Designing a minibinder for a Gamasina CXXC motif containing zinc binding protein

How does a helical binder cover a surface where acidic side chains lie among tyrosines and threonines? Burying nonpolar atoms is favorable, but stripping water from a charged or polar group has a cost. That is the problem posed by a patch of strands and loops on the CXXC motif containing zinc binding protein from Gamasina. All structures and outcomes here come from a structural model, so they are plausible predictions that no experiment has checked.

Target sequence, possibly one domain of the protein: MVKIALELNANLENLVHLEPADDSFVWYLKVKCGGCGEVNDNWVSVELESRQDIPGSRGDANLVIKCKLCSRTNTLDIITDSRKAYTTSEKSQKIIAFDCRGLELVDFDPRDGWVAKTEEGKVFDEVDLTEKEWTDYDEKKQQTVGVYEVKWSFKKL

Starting binder: NQQELEEQLQYLQQVLEELRERARQLAQQAHHRHNHEQEEFYEHLEEIIEEALQYAEEGVKNGAPLEKIIRRLRVIVKLIQRLIEEQQQQQQ

This is the structural model for those sequences.
């Protein structure tokens, strides 16, 4: 089993906080079988509350996927309490970690479902990062807020 | 391809120029009606647009990837259009 962190990097304009809105947030990942190197054709969807039975076992995982090439059963779990808000504009920061059995993580798609907050506590709860850019207007401060140049990487822990 | 990206950029710049003129006219109307809060609102939209156009000009001059510039301008166009529409609906 391998623990892998997802690191986010973005430019935060007039925001101090960016994170998934709640536990129903969907992590879209591109995965590769560690046994044979087959990259899954489709994005996999991972949710904290999702449970899938592992064939031939009493156990479960957030994701159970069988490699179509080598038939190996691979699993992925979100590591409990690993989710952190992104707060370090223009620097890479770990925002979540996964416990992988037989999988390598090769890509991430941030999509929507994010929440951003200003220093004064104003909440923007419809942040969509599908295009890796997002902006809105803070009327009370009379200024833009934004999340720009969204990038990510994976780091083996 | 590169030509398609250049055409998209030119289109977004033209839309922003039109939105800047629209915001300027709305600020003038608010000024005429002595609605200073609304006048300032539209003037801030003009400033956001001017900064976006400058970002694009500097990005092209400095050789930034056109996709990066286009992504930024698209979200700014959507924001300005939404803010103008919402502000005008509040007046009606």
């Amino acid at each position: 089993m391998v623990k892998i962190a997802l690191e986010l990097n973005a430019n935060l304009e007039n925001l101090v906080h960016l994170e998934p809105a709640d536990d129903s947030f969907v992590w879209y990942l591109k995965v590769k079988c560690g046994g044979c190197g087959e990259v899954n054709d489709n994005w996999v969807s991972v949710e904290l509350e999702s449970r899938q039975d592992i064939p031939g076992s009493r156990g479960d995982a957030n994701l159970v996927i069988k490699c179509k090439l080598c038939s190996r059963t691979n699993t992925l779990d979100i590591i409990t309490d690993s989710r952190k808000a992104y707060t370090t504009s223009e620097k890479s920061q770990k925002i979540i970690a996964f416990d992988c059995r037989g999988l390598e993580l090769v890509d991430f798609d941030p999509r929507d479902g994010w929440v951003a907050k200003t220093e004064e506590g104003k909440v923007f709860d419809e942040v969509d990062l599908t295009e890796k850019e997002w902006t809105d207007y803070d009327e009370k401060k009379q200024q833009t807020v934004g999340v720009y140049e969204v990038k990510w990487s994976f780091k083996k822990l | 391809n590169q030509q398609e990206l250049e055409e998209q950029l030119q289109y977004l710049q033209q839309v922003l120029e039109e939105l800047r003129e629209r915001a300027r006219q709305l600020a003038q109307q608010a000024h005429h009606r002595h609605n200073h809060e609304q006048e300032e609102f539209y003037e801030h939209l003009e400033e956001i647009i001017e900064e976006a156009l400058q970002y694009a000009e500097e990005g092209v001059k400095n050789g930034a990837p056109l996709e990066k510039i286009i992504r930024r301008l698209r979200v700014i166009v959507k924001l300005i259009q939404r803010l103008i529409e919402e502000q005008q609906q509040q007046q009606q």

The binder has 92 residues, so any higher residue number belongs to the target. Every change is made in the binder, and each candidate is compared with the baseline, the best design up to that point.

1. What happens with E40->M + H44->D in helix 2 and L79->E in helix 3? Result: predicted affinity decreases sharply. In the baseline, E40 grazes the target's Q142, H44 rests against it, and L79 lies on T135 and D136. The candidate has no reliable bound pose. Two new carboxylates facing an acidic surface may be responsible, but the three changes cannot be judged separately.

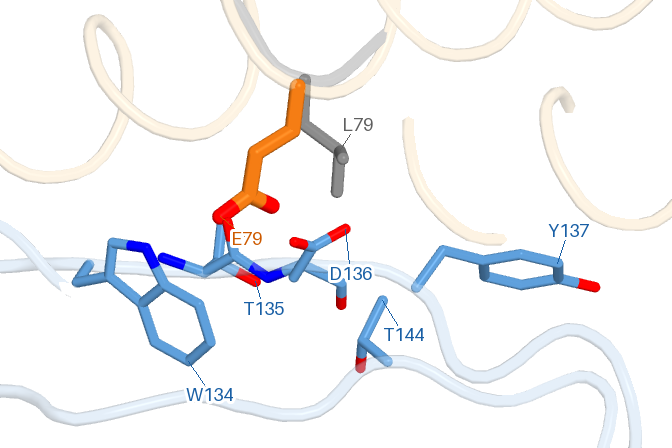
L79->E overlaid on the earlier pose near target T135, D136 and Y137, with the old side chain gray, the new one orange and target residues blue. These views use one predicted model apiece and draw its polar contacts as dashes; only those that persist from model to model count as bonds in the text.

2. How does Q54->E, in helix 2, compare? Result: the ranking is essentially unchanged. Neither the amide nor the acid keeps any contact with the target, which probably explains why the added charge is tolerated. The baseline stays.

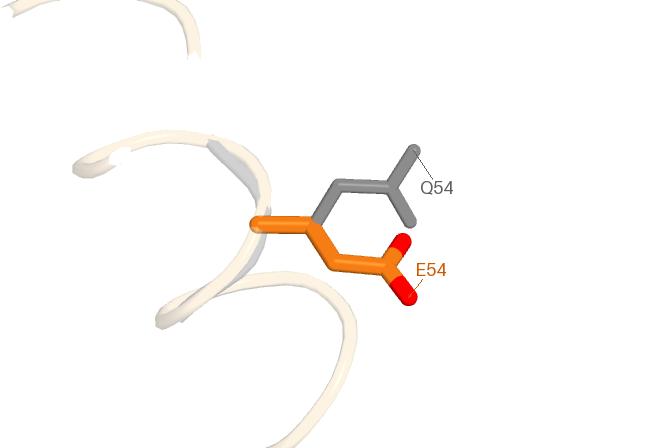
Q54->E, with no target residue close enough to draw.

3. What does R71->Q do in helix 3? Result: the candidate ranks far lower. R71 lies against the target's E133, and with glutamine the model cannot place the binder with confidence. Although this arginine makes no salt bridge in the model, its length and its positive charge beside an acid may both matter.

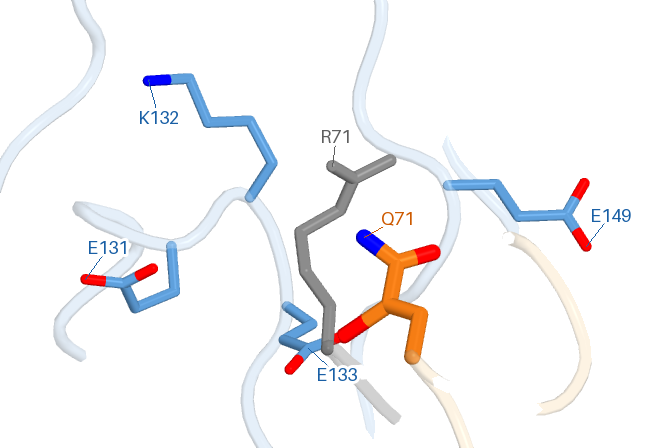
R71->Q beside target E131, E133 and E149.

4. What follows from L79->Q alone? Result: predicted affinity falls steeply. Leucine's packing against target T135 and D136 gives way to an uncertain pose. Glutamine is similar in size and uncharged, so the likely problem is a polar amide where the interface needs hydrocarbon.

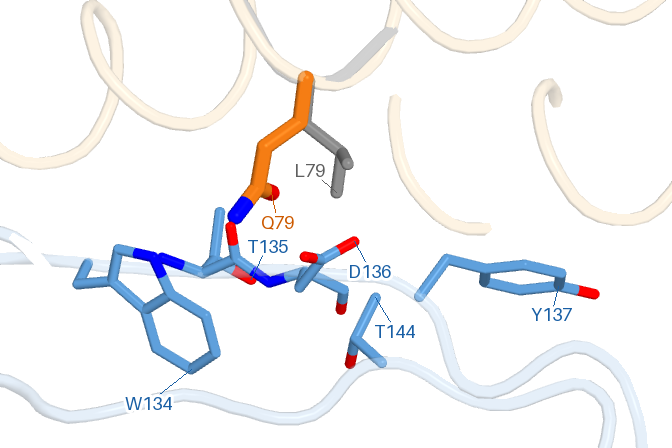
L79->Q overlaid on the earlier pose, near target T135, D136 and Y137.

5. How does the helix 3 combination R72->F + I76->V + L83->E fare? Result: it is much inferior by the score. In the baseline, R72 forms salt bridges with target E133 and E149 and leans on Y148, I76 just brushes T135, and L83 packs against Y137. No dependable pose remains. Phenylalanine cannot pair with acids, and glutamate is a poor cover for an aromatic ring, so either could account for the loss.

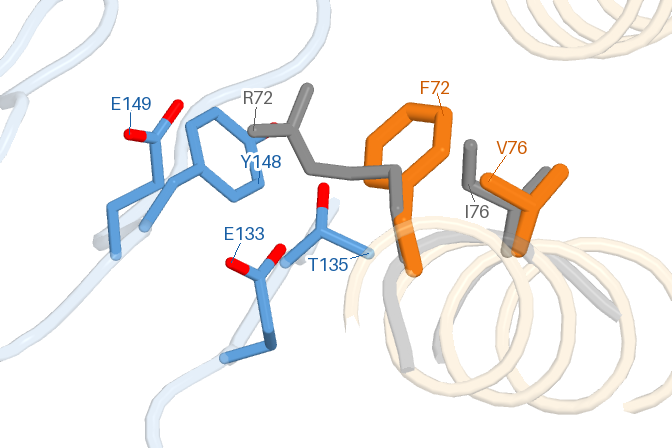
R72->F and I76->V overlaid on the earlier pose, with target E133, T135, Y148 and E149.

6. What is the effect of H32->N in helix 1? Result: predicted affinity holds about level. This position has no lasting contact with the target as either histidine or asparagine, and the change is not kept.

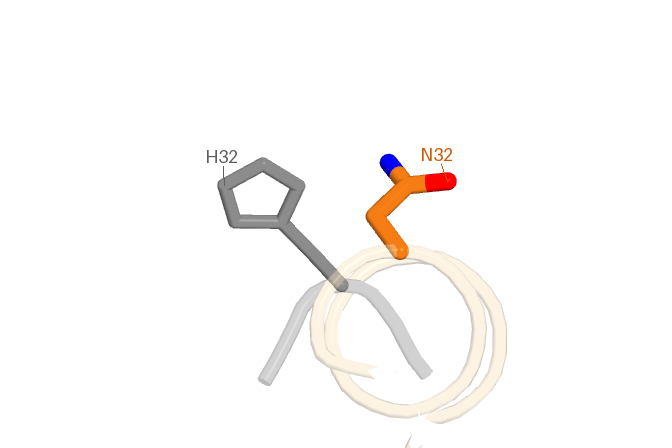
H32->N, with no target residue within drawing range.

7. Where does Y42->F, in helix 2, rank? Result: about even with the baseline. The change removes only a hydroxyl, and neither ring engages the target, even though the neighboring binder residue F41 does. Tyrosine stays.

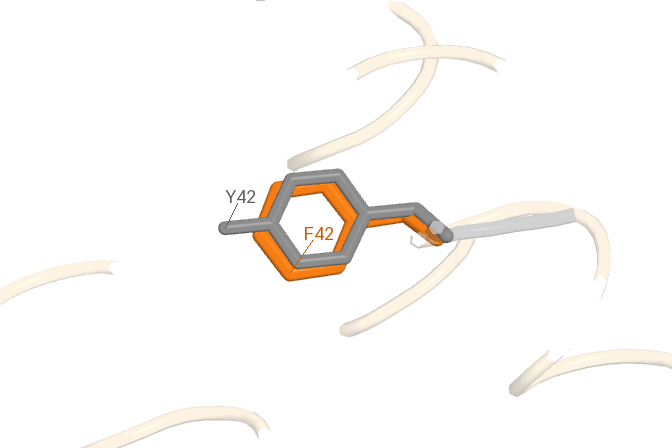
Y42->F, without any target residue near enough to show.

8. What about L79->T in helix 3? Result: the candidate is far inferior by the score. Threonine is shorter and more polar than the leucine that covers target T135 and D136, and the binder's placement becomes unreliable. Together with glutamine, and with glutamate in a combination, this suggests that position 79 needs a sizable nonpolar side chain.

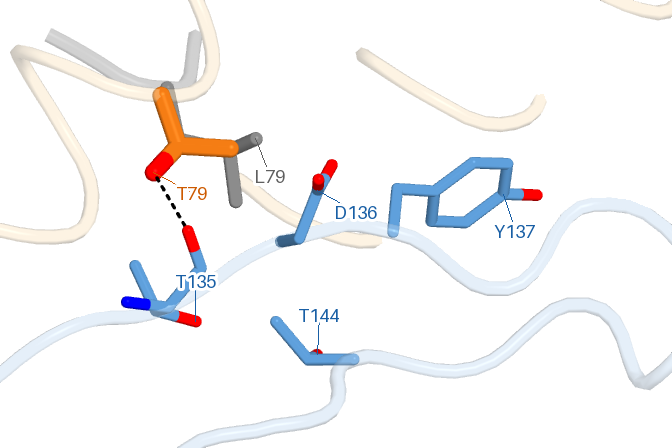
L79->T with target T135, D136, Y137 and T144.

9. What does R72->D do on its own? Result: there is a large decrease in predicted affinity. The arginine bridges target E133 and E149, whereas aspartate would put a third negative charge beside them. The model finds no convincing complex, consistent with lost attraction and perhaps added repulsion.

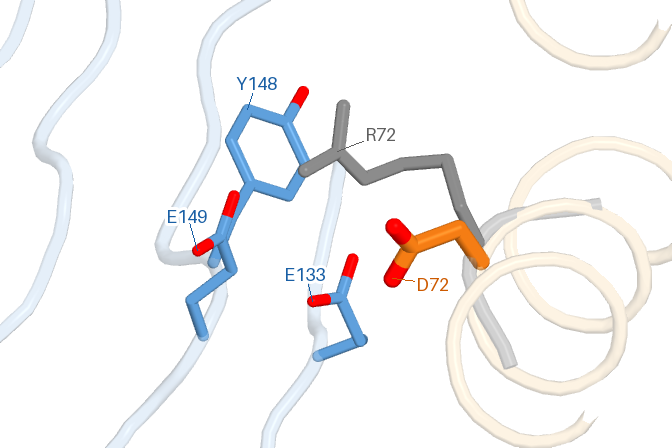
R72->D overlaid on the earlier pose, near target E133, Y148 and E149.

10. How does R72->V compare at the same position? Result: it ranks much lower than the baseline. Valine can neither pair with target E133 and E149 nor match arginine's reach toward Y148, and the pose is again uncertain. Since valine is neutral, repulsion is not needed to explain the losses here. Every replacement tried at position 72 lacks the long, positively charged side chain, which is the probable common cause.

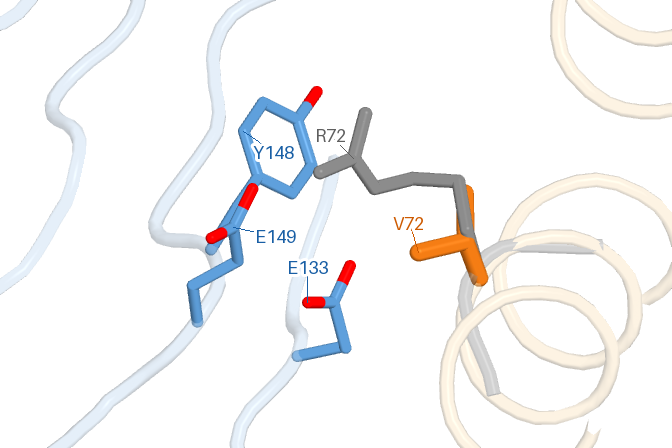
R72->V overlaid on the earlier pose, alongside target E133, Y148 and E149.

11. What comes of F41->M + H44->Y in helix 2 and V75->T in helix 3? Result: predicted affinity drops heavily. Three packing residues change at once: F41 on target Y137, H44 on Q142, and V75 on E133 and T135. The candidate has no trustworthy pose. Removing a ring, enlarging another and adding a hydroxyl could each disturb the fit, and their shares are unknown.

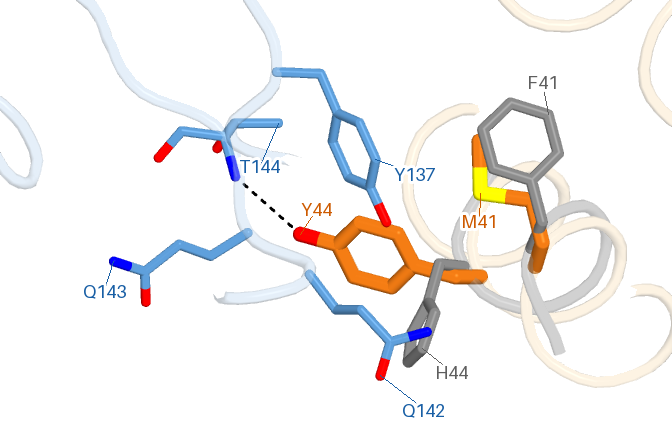
H44->Y and F41->M near target Y137, Q142, Q143 and T144.

12. How does Q8->E + H44->N + K78->R, one change in each helix, perform? Result: the candidate ranks higher. H44 packs on target Q142, while N44 hydrogen-bonds to Y137. K78 has no steady partner, but R78 forms a salt bridge with target E131, perhaps because arginine reaches farther and offers more hydrogen-bond donors. Position 8 stays clear of the target throughout. Either new contact could explain the gain, and neither is tested alone. All three changes enter the baseline.

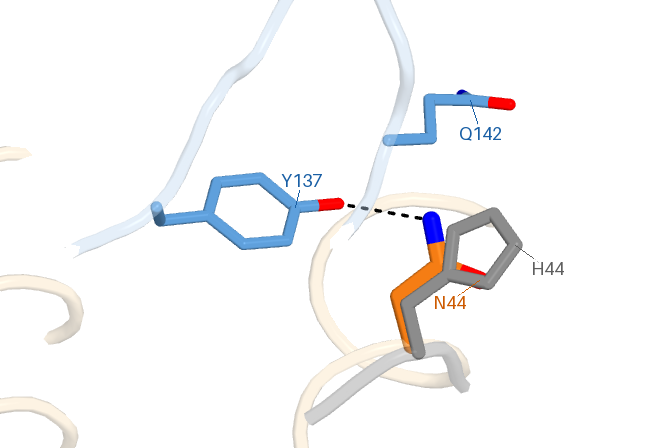
H44->N with target Y137 and Q142.

13. What does I76->T do in helix 3? Result: the score shows no real difference from the new baseline. Both side chains only skim the target's T135. This tolerance suggests that I76->V is the least likely cause of the loss in candidate 5. Isoleucine is retained.

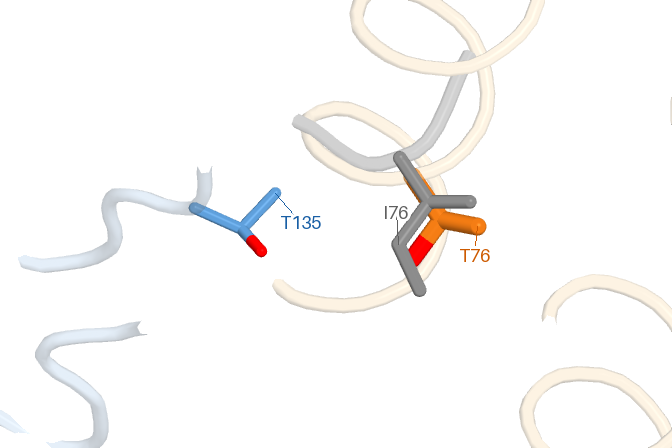
I76->T next to target T135.

14. How does R71->Y fare in helix 3? Result: predicted affinity decreases greatly. Arginine's contact with target E133 is replaced by no well-defined pose at all. As neither glutamine nor the bulkier tyrosine substitutes, size alone seems insufficient, and the position probably wants a long, flexible cation.

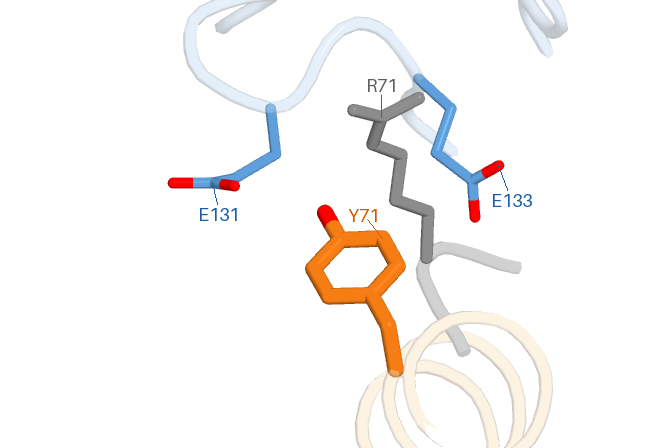
R71->Y beside target E131 and E133.

15. What happens with Q87->R, near the end of helix 3? Result: the candidate is superior by the score. Glutamine has no stable contact, whereas arginine forms a salt bridge with E139 in a target loop. This is a single change, so the gain belongs to it, most likely through that added charge pair. R87 is carried forward.

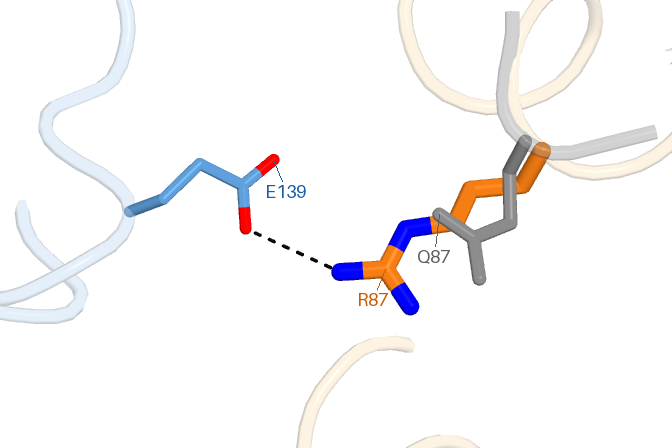
Q87->R with target E139.

16. Where does E47->Q in helix 2 + I80->M + E85->R in helix 3 rank? Result: roughly level with the baseline. None of these positions holds a target contact before or after. The binder becomes more positive, so charge without a partner appears to offer little. The changes are dropped.

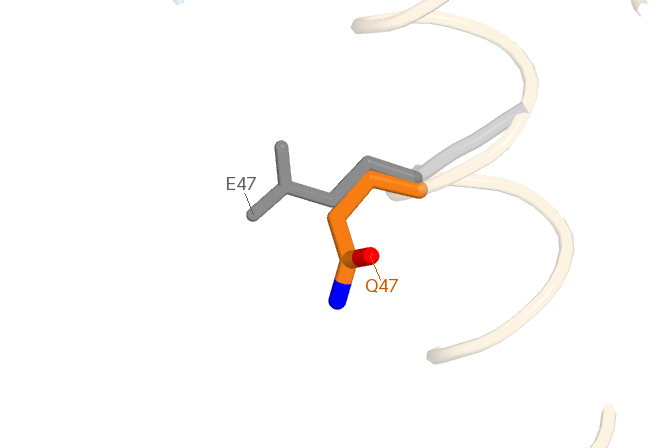
E47->Q, with no target residue close enough to appear.

17. What is the effect of A64->S, in the loop between helices 2 and 3? Result: predicted affinity is about the same. Neither alanine nor serine makes steady contact with the target, so the added hydroxyl finds no partner there. The baseline stands.

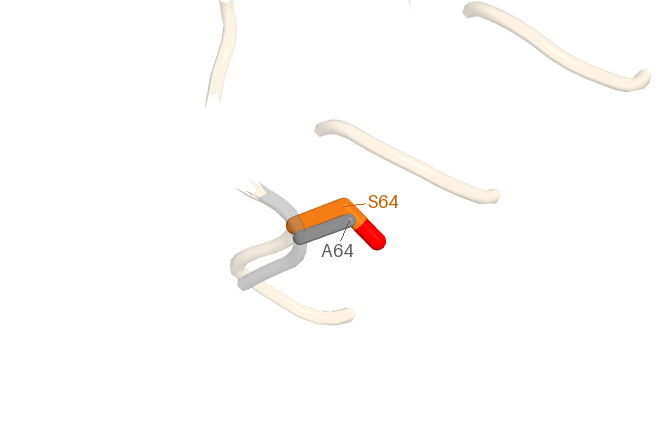
A64->S, with no target residue near enough to be drawn.

The best design is candidate 15, which carries Q8->E + H44->N + K78->R + Q87->R. It ranks higher than the start and has a confidently predicted interface.

Final binder: NQQELEEELQYLQQVLEELRERARQLAQQAHHRHNHEQEEFYENLEEIIEEALQYAEEGVKNGAPLEKIIRRLRVIVRLIQRLIEERQQQQQ

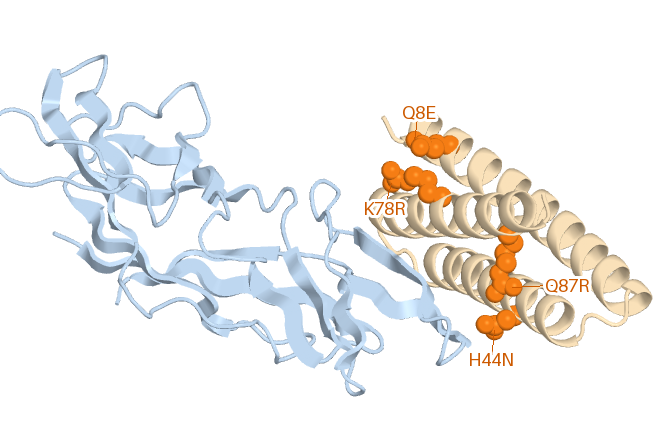
The final complex, with the target pale blue, the binder pale orange and side chains that differ from the start as orange spheres.

What does this target want from a binder? The predictions favor long, positive side chains along helix 3, each placed by a target acid. Binder R72, bridging E133 and E149, and R71, lying on E133, tolerate none of the replacements tried. R87 adds a favorable pairing with E139, and R78 pairs with E131, though its own contribution is not isolated. Binder K68 and R82 form salt bridges with E149 and D136 but are never varied.

Among these charges, the predictions favor nonpolar packing, most clearly from binder L79 on target T135 and D136. V75 also covers T135, and F41, I48 and L83 gather on Y137, although none is tested alone. At binder position 44, the best design uses a small amide that hydrogen-bonds to target Y137 and the backbone of Q142.

The predictions argue against polar residues at binder position 79 and against giving up arginine at 71 or 72. Changes at positions that make little or no contact, even ones that add positive charge, have little modelled effect unless they reach a partner on the target.